# Mutating a minibinder against VapC9

The target is the VapC9 PIN-like domain-containing protein from Ignicoccus.

Target sequence: MKEISVRDIESSPRSYVLVDTSVLMLIEERANVLEDLTSRGLKCVVTTTVLRELEKLSKMGGRKGLAARLALKVVQSSCYVLPTEGRKWADEELVDIALRYSVPVATADLELRRKLLRKVPTFYYRKTQRRMESDDYFEI

Starting binder sequence: NEVDEIIKKIVNKVKDKIKKSDENINDIIFFVYDEVDEFFDTEDDDDDDDDDDEYNDEEFDEIIDALEDFLDFFLDKKKKQ

Computed backbone of the complex, before any changes:
């Protein structure tokens, strides 16, 4: 699992996409949506706060716990980790980073999408198509 | 024992999936999710959705731990390439 810094992101912010827990848990819907992002040339980034949420979920039983344990393997194989202070809720921290550095965000959470829409490039999950779609507002 | 047989069955299916080649790691991880989920769903033969969440937690955790160990081995092998 490769670590990344805000300096790396600042140098080329549109090369990265911040991914929240809701996207990583889409394994429960059998939606391999990270491929949608990587096929566009985007490098997946997960904050250490999001990782801690996923680790907490991985201790649950049933389908959610299984999904979280396997999502951690996906992060290990396919994502960069951005160390953060962890002083905020994961979605608040993600919004701050995205707005500060103009970094694209991918989310399946409609509330988080609404906070970012028209401010940074946003990828959202279309459940009927089981794919990530881009916000055309920023174009290209 | 019964847990070991379940683990072997799922691992063999995953190995066959890997042998089809060109599967990326994430496709394999998603396949593991499907196999575990289907296995525990099919053991409930009344197929009632309100009963599907009743896993044996100890048996489930043992299976998941073994599959995670297998996936870690596979992922480490791929990194060495």
């Amino acid at each position: 699992m490769k670590e990344i810094s805000v300096r790396d992101i600042e140098s080329s912010p549109r090369s990265y996409v911040l991914v929240d827990t809701s996207v990583l848990m889409l394994i429960e819907e059998r939606a391999n949506v990270l491929e949608d992002l990587t096929s566009r040339g985007l490098k997946c980034v997960v904050t250490t706060t999001v990782l801690r949420e996923l680790e907490k979920l991985s201790k649950m039983g049933g389908r959610k716990g299984l999904a979280a344990r396997l999502a951690l393997k996906v992060v290990q194989s396919s994502c960069y980790v951005l160390p953060t202070e962890g002083r905020k809720w994961a979605d608040e921290e993600l919004v701050d980073i995205a707005l500060r550095y103009s970094v694209p965000v991918a989310t399946a959470d409609l509330e988080l999408r609404r906070k970012l829409l028209r401010k940074v490039p946003t990828f959202y999950y279309r459940k009927t198509q089981r794919r990530m779609e881009s916000d055309d507002y920023f174009e290209i | 024992n019964e847990v070991d047989e379940i683990i072997k069955k799922i691992v063999n299916k995953v190995k066959d999936k890997i042998k089809k080649s060109d599967e990326n790691i994430n496709d394999i991880i998603f396949f593991v999710y499907d196999e575990v989920d289907e296995f525990f769903d099919t053991e409930d033969d009344d197929d009632d959705d309100d009963d599907d969440d009743e896993y044996n937690d100890e048996e489930f955790d043992e299976i998941i731990d073994a599959l995670e160990d297998f996936l870690d081995f596979f992922l480490d092998k791929k990194k060495k390439q």

Nothing here is measured: the structures are computed, and every effect on binding reflects how a structure prediction model judges the interface.

## Helix 2 and the polar contacts around it

What happens with D to N at binder position 27? D27, in helix 2, hydrogen-bonds to the target's N32 and lies near its like-charged E35. The modelled interface deteriorates. The binder can no longer be placed reliably, so the contacts cannot tell us why removing an apparent repulsion hurts.

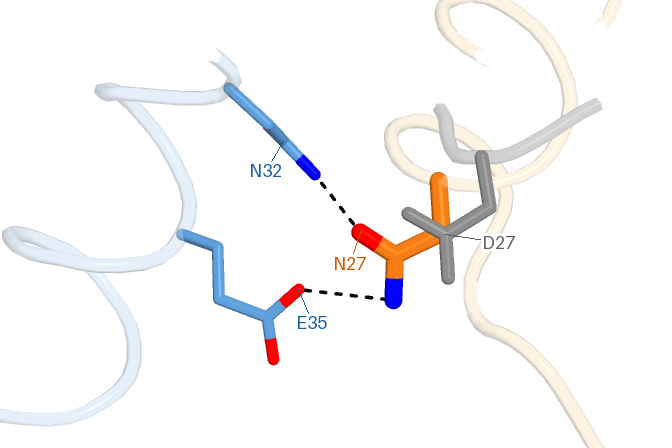
D to N at position 27, with the old side chain in gray, the new one in orange, and target N32 and E35 in blue. Here and below, any dashes link polar atoms that lie close in one sampled model; the text counts only contacts that most of the models share.

What about D to S at position 34, where the aspartate lies against target R30 and forms a salt bridge with it? The prediction hardly moves, and the starting design remains the running best. Serine still touches R30 without pairing with its charge, which suggests that this salt bridge is dispensable.

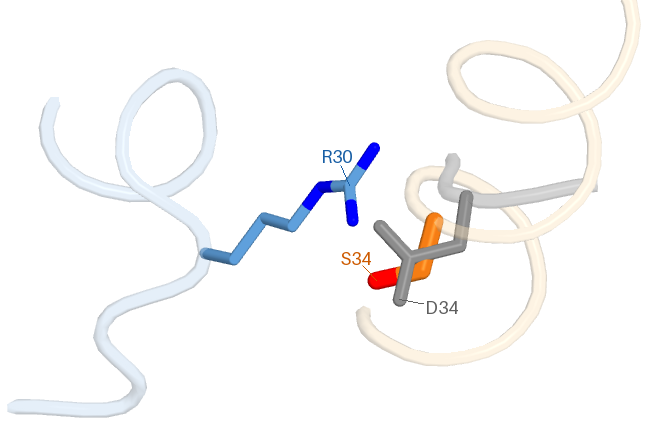
D to S at position 34, beside target R30.

How does the binder respond to D to I at position 53 together with D to G at position 61? D53 sits in a loop with no lasting target contact, while D61, in helix 3, forms a salt bridge with target R69. The design comes out level and is set aside. Neither new residue engages the target, so this bridge also looks optional.

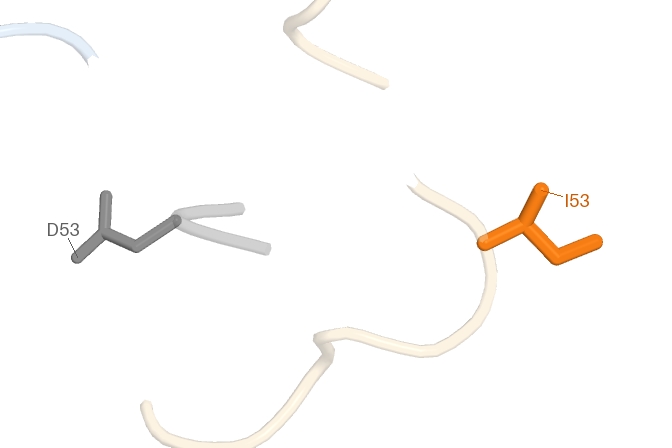
D to I at position 53, with the old binder overlaid on the new pose and no target residue near enough to draw.

What follows from D to Y at position 34 and E to Q at position 68? D34 pairs with target R30, and E68, in helix 3, rests against target R69 and K73. This design comes out behind in the prediction. It yields no trustworthy pose, and either mutation could be responsible.

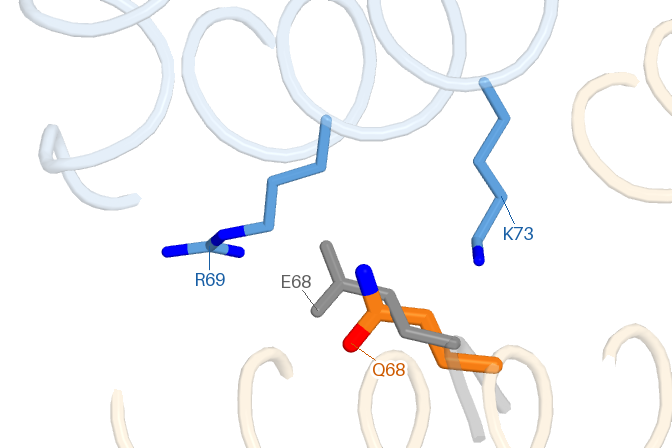
E to Q at position 68, with target R69 and K73.

Does N to Y at position 26 make a difference? N26, early in helix 2, touches target V74 and hydrogen-bonds to S77 and S78. Predicted binding is about the same, so the mutation is not kept. Tyrosine lies against target N32, L34 and V74, and binder I29 reaches target I27. However, the bonds to both serines disappear, as does the one from binder D27 to target N32. The gains and losses may cancel.

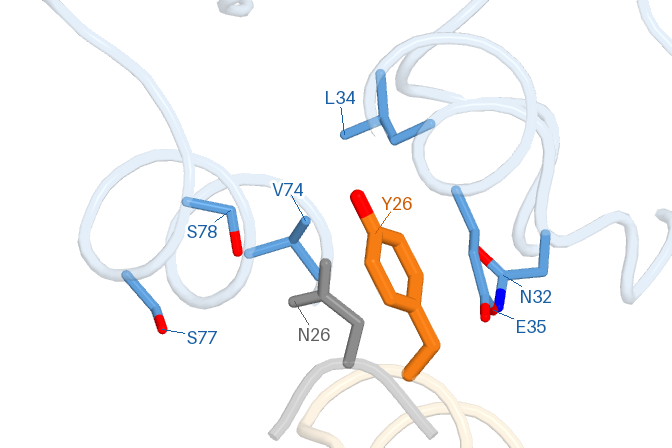
N to Y at position 26, among target N32, L34, E35, V74, S77 and S78.

What does F to L at position 30 do? This helix 2 phenylalanine covers target I27 and the loop residues R30, A31 and N32. The modelled interface improves, making this design the running best. Leucine keeps all those partners except A31, while binder N26 lets go of target V74, S77 and S78. Added contact does not explain the gain, but a smaller aliphatic side chain may fit against the loop more easily than a rigid ring.

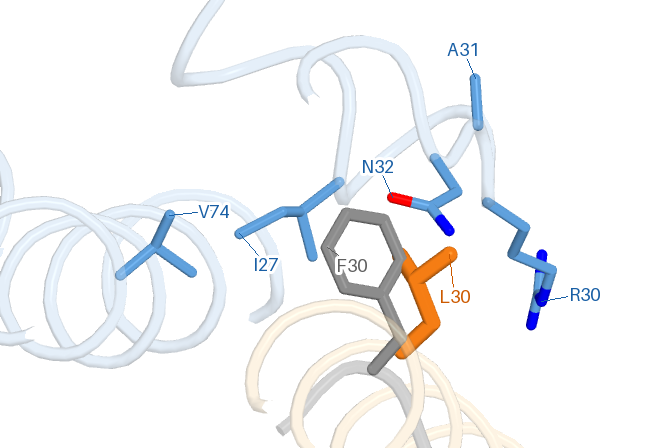
F to L at position 30, with target I27, R30, A31, N32 and V74.

## Helix 3 and the outer surface

What comes of D to E at position 61 with E to L at position 68? Both acids form salt bridges with target R69 in the running best, and E68 also leans on R69 and K73. The modelled interface holds steady, and neither mutation is adopted. E61 preserves its bridge, and L68 touches both target residues. Binder F40 now meets target G62 and R63, and binder L71 meets K73, perhaps offsetting the lost charge pair.

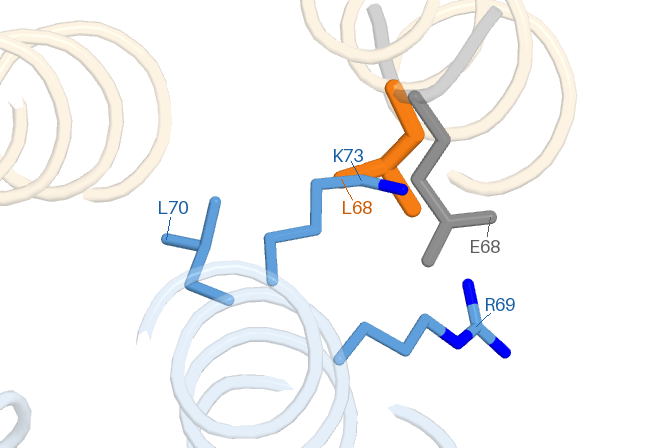
E to L at position 68, facing target R69, L70 and K73.

And K to E at position 8, a helix 1 site with no regular partner on the target? The prediction is essentially unchanged, so the lysine stays. Glutamate finds no partner either, and the charge reversal is probably too remote to matter.

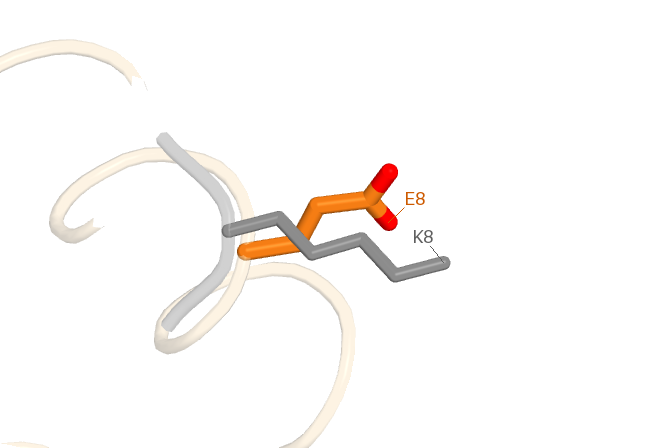
K to E at position 8, with no target residue within drawing distance.

How do D to N at position 27 and I to K at position 64 fare together? D27 bonds to target N32, while I64, in helix 3, nestles against target L66 and R69. The design falls far behind in the prediction, with no dependable pose to inspect. The position 27 mutation is already unfavorable alone in the starting design, and putting a charge against hydrophobic L66 plausibly adds to the damage.

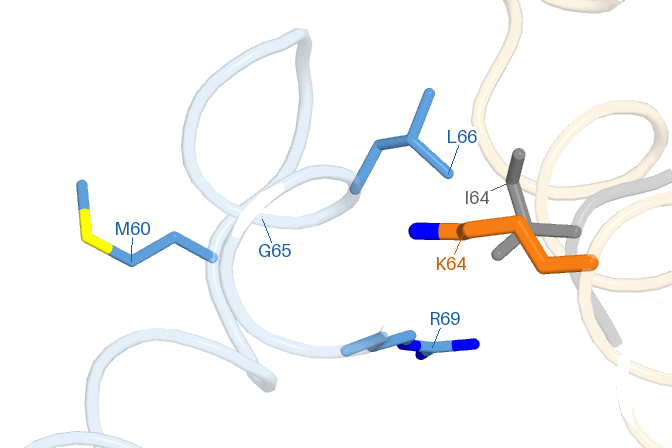
I to K at position 64, near target M60, G65, L66 and R69.

## The hydrophobic middle

What is the effect of L to I at position 30 plus D to E at position 61? L30 contacts target I27, R30 and N32, and D61 pairs with target R69. This design comes out ahead in the prediction, and both mutations carry forward. I30 sits against target R30, A31 and N32, while E61 keeps the salt bridge. Isoleucine's branching may suit the loop, or glutamate's longer reach may help, but the two effects cannot be separated.

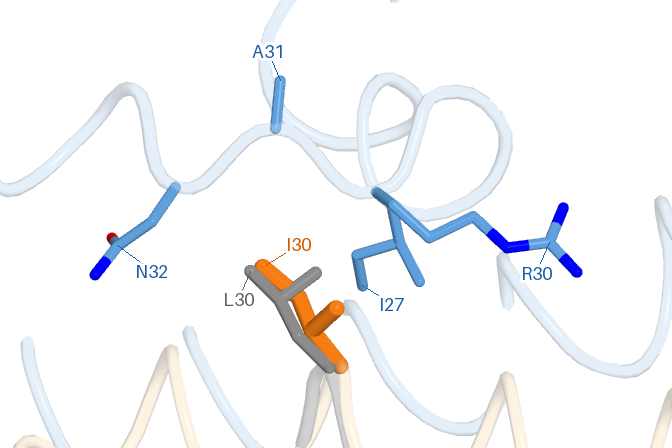
L to I at position 30, against target I27, R30, A31 and N32.

Where do I to M at position 29 and D to T at position 41 lead? Both are in helix 2, where I29 touches target I27, L70 and V74, and D41 forms a salt bridge with target R63. The modelled interface improves, and the pair joins the running best.

Methionine lies across target L70, K73 and V74, whereas threonine only grazes R63. Binder N24 gains a hydrogen bond to target N32, and binder I25 gains contact with V74 and S77. Flexible methionine may let this end of the helix settle more closely, though T41 could contribute too.

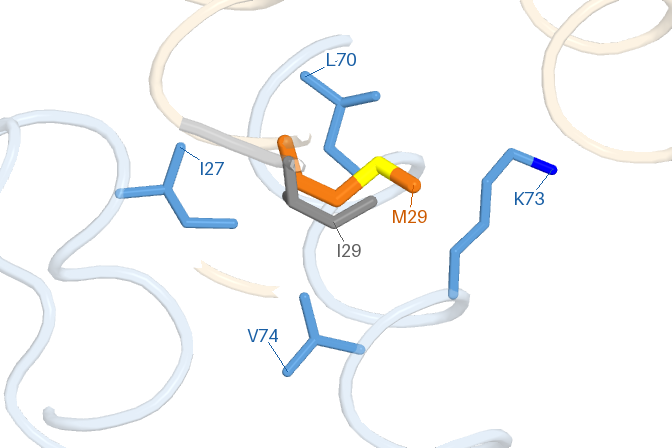
I to M at position 29, with target I27, L70, K73 and V74.

What about F to M at position 40 combined with I to F at position 64? F40, in helix 2, has no consistent target contact, and I64 meets target L66 and R69. The prediction puts this design ahead, so it becomes the running best.

M40 has no steady partner either, but F64 extends to target L70 while keeping L66 and R69, and binder Y55 joins in on L66. Binder D65 and E68 lose their contacts with R69. Fuller coverage of the two leucines may outweigh those losses, although neither mutation is tested alone.

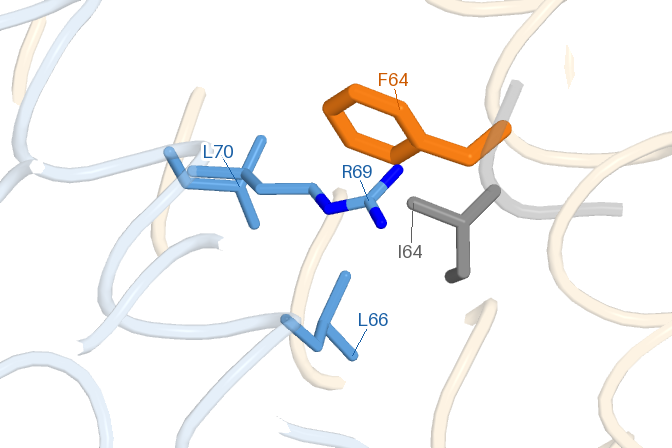
I to F at position 64, over target L66, R69 and L70.

## Along helix 2 and into the acidic loop

Does anything shift with D to E at position 44 and D to S at position 50? Neither aspartate, one in helix 2 and one in the following loop, holds on to the target. The design ties with the running best in the prediction and is not taken up. The replacements also lack steady contacts, which likely explains the indifference.

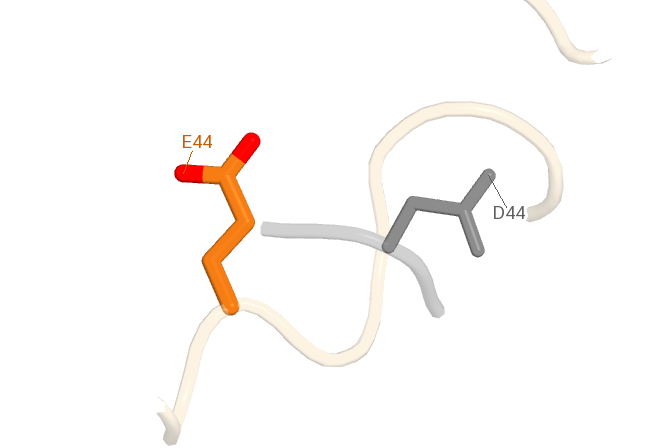
D to E at position 44, with the old binder superimposed on the new pose and no target residue close enough to show.

How does M to V at position 29 work alongside I to L at position 30? M29 spans target L70, K73 and V74, and in the running best I30 covers target I27, R30, A31 and N32. The modelled interface deteriorates. Leucine retains the same partners, while valine trades K73 for target I27. Binder N24 loses its bond to N32, and binder I25 and N26 leave V74. Valine may be too short to seat this end of the helix, though leucine's shape could also matter.

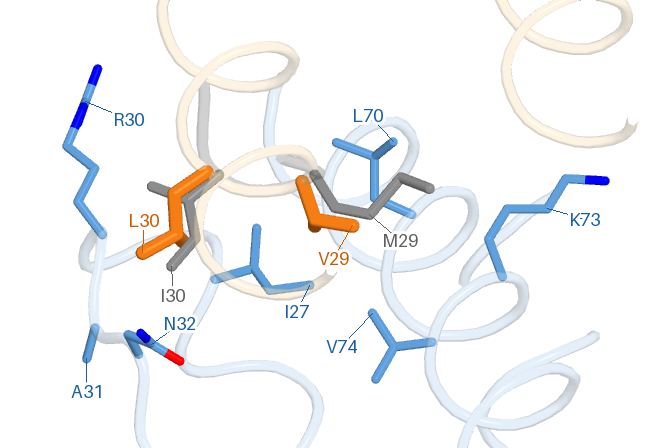
M to V at position 29 and I to L at position 30, with target I27, R30, A31, N32, L70, K73 and V74.

What results from D to R at position 37 and F to H at position 60? D37, in helix 2, forms salt bridges with target R30 and R63, while F60, in helix 3, rests on target L66 and R69. The design comes out far behind in the prediction. R37 places a positive charge beside both arginines, H60 has no stable contact, and binder Y55 slips off L66. Charge repulsion and lost hydrophobic cover are both likely causes.

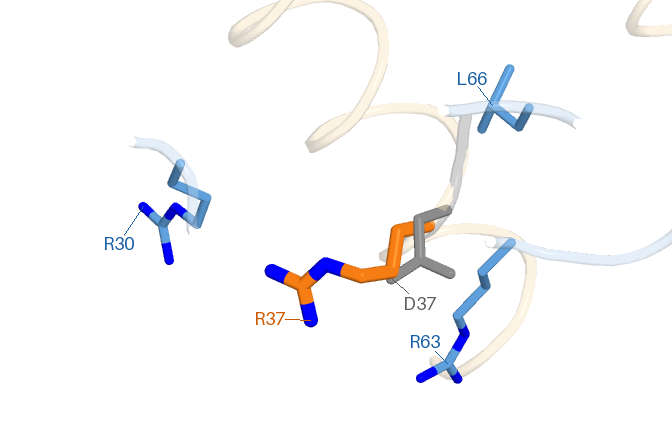
D to R at position 37, near target R30, R63 and L66.

What happens with N to S at position 26 and E to T at position 61? N26 now hydrogen-bonds to target N32 and touches V74, and E61 pairs with target R69. Predicted binding stays about level, leaving the running best in place. Serine merely brushes target N32, L34 and V74, threonine disengages, and binder L71 picks up target K73. Neither original side chain appears essential.

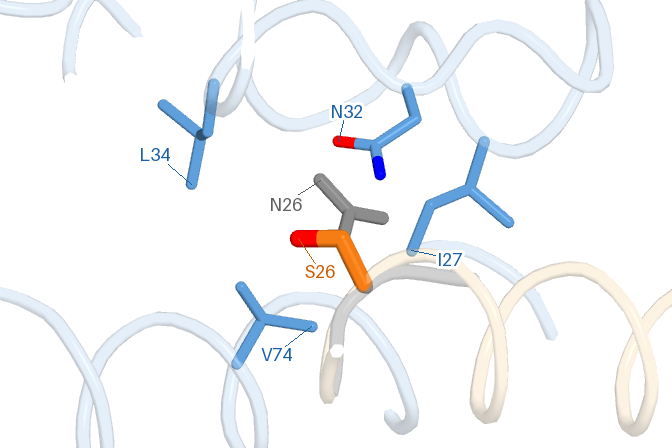
N to S at position 26, with target I27, N32, L34 and V74.

## Facing the target helix from R63 to S78

How does the binder take Y to M at position 33 with E to W at position 61? Y33, in helix 2, contacts target I27, E28 and R30 on one side and R63, L66, A67 and L70 on the other. E61 bridges to target R69. The modelled interface deteriorates sharply. Methionine misses I27 and R30, while tryptophan exchanges the salt bridge for contact with target K59, M60 and R69. Since position 61 tolerates several other residues, losing the broad tyrosine ring is the likelier cause, although bulky tryptophan may share the blame.

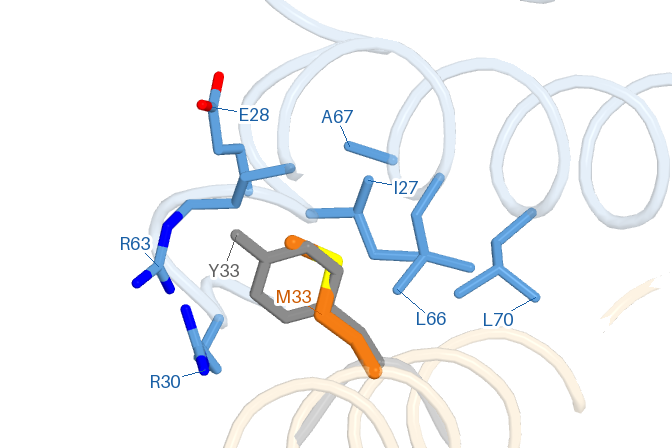
Y to M at position 33, surrounded by target I27, E28, R30, R63, L66, A67 and L70.

What does E to L at position 68 do by itself? In the running best, E68 lies against target K73 and forms a salt bridge with it. The prediction leaves this design far behind. Leucine touches target R69 and K73 but cannot balance either charge. Binder Y55 also loses target G62 and R63, and binder I25 moves from V74 to S77.

The same mutation makes little difference in the earlier design that pairs it with D to E at position 61. There, the glutamate being replaced bridges to R69, so its value may depend on its partner and on the surrounding mutations.

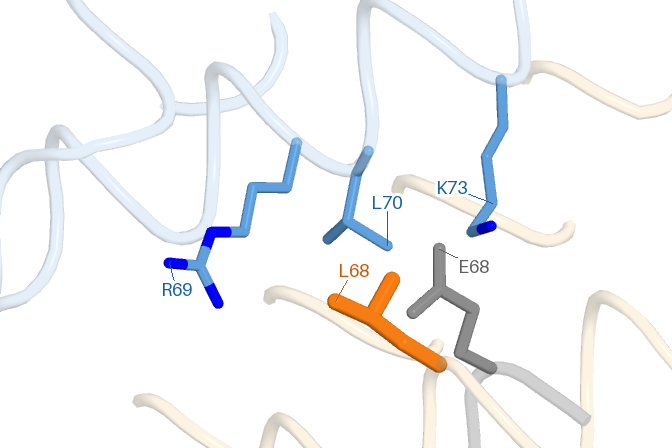
E to L at position 68, beside target R69, L70 and K73.

What about I to F at position 25 together with E to R at position 68? I25, at the start of helix 2, touches target V74, and E68 pairs with target K73. The modelled interface deteriorates greatly, and the binder's placement becomes uncertain. Arginine could be repelled by target R69 and K73, and phenylalanine could crowd V74, but there are no reliable contacts to confirm either idea.

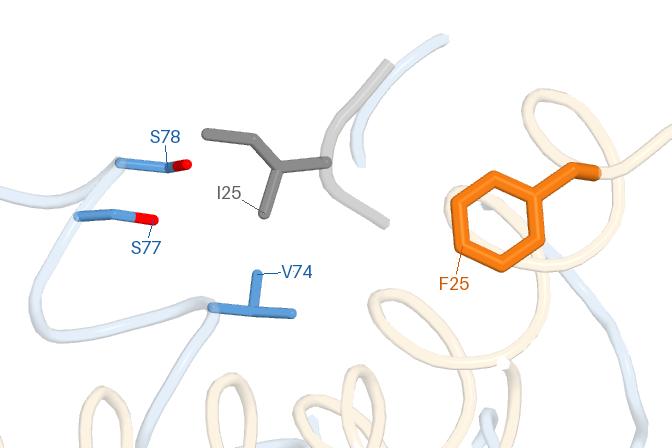
I to F at position 25, with the variant overlaid on the earlier design's pose near target V74, S77 and S78.

## The whole interface

The best design overall is the one that introduces M40 and F64, and it also carries M29, I30, T41 and E61. It comes out far ahead of the start in the prediction, with a confidently modelled interface.

Final binder sequence: NEVDEIIKKIVNKVKDKIKKSDENINDIMIFVYDEVDEFMTTEDDDDDDDDDDEYNDEEFEEIFDALEDFLDFFLDKKKKQ

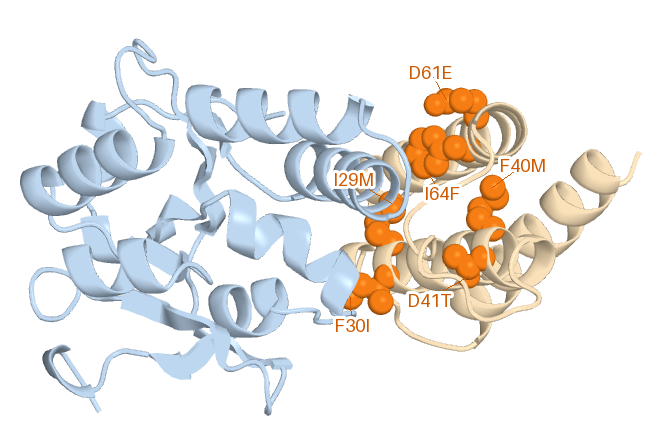
The final complex, with the target in pale blue, the binder in pale orange, and side chains that differ from the start as orange spheres.

The predictions favor a binder that covers the target's hydrophobic L66, L70 and V74 using two helices. On helix 2, that means a broad aromatic residue like Y33, a long flexible one like M29, and an aliphatic one like I30 against the target loop from R30 to N32. On helix 3, the rings of F60 and F64 complete the cover. Most of these preferences come from paired mutations, and only the gain from leucine over phenylalanine at position 30 is isolated.

Around this center, the predictions favor acids: binder D37 between target R30 and R63, binder E68 beside target K73, and binder D27 bonded to target N32. The salt bridges from binder positions 34 and 61 appear less important, position 26 is tolerant, and the mutations tried at 8, 44, 50 and 53 make little difference.

For predicted binding, the things to avoid are positive charges at binder positions 37, 64 and 68, neutral replacements for D27 or, in the final design, E68, and smaller or more polar side chains at 29, 33 and 60.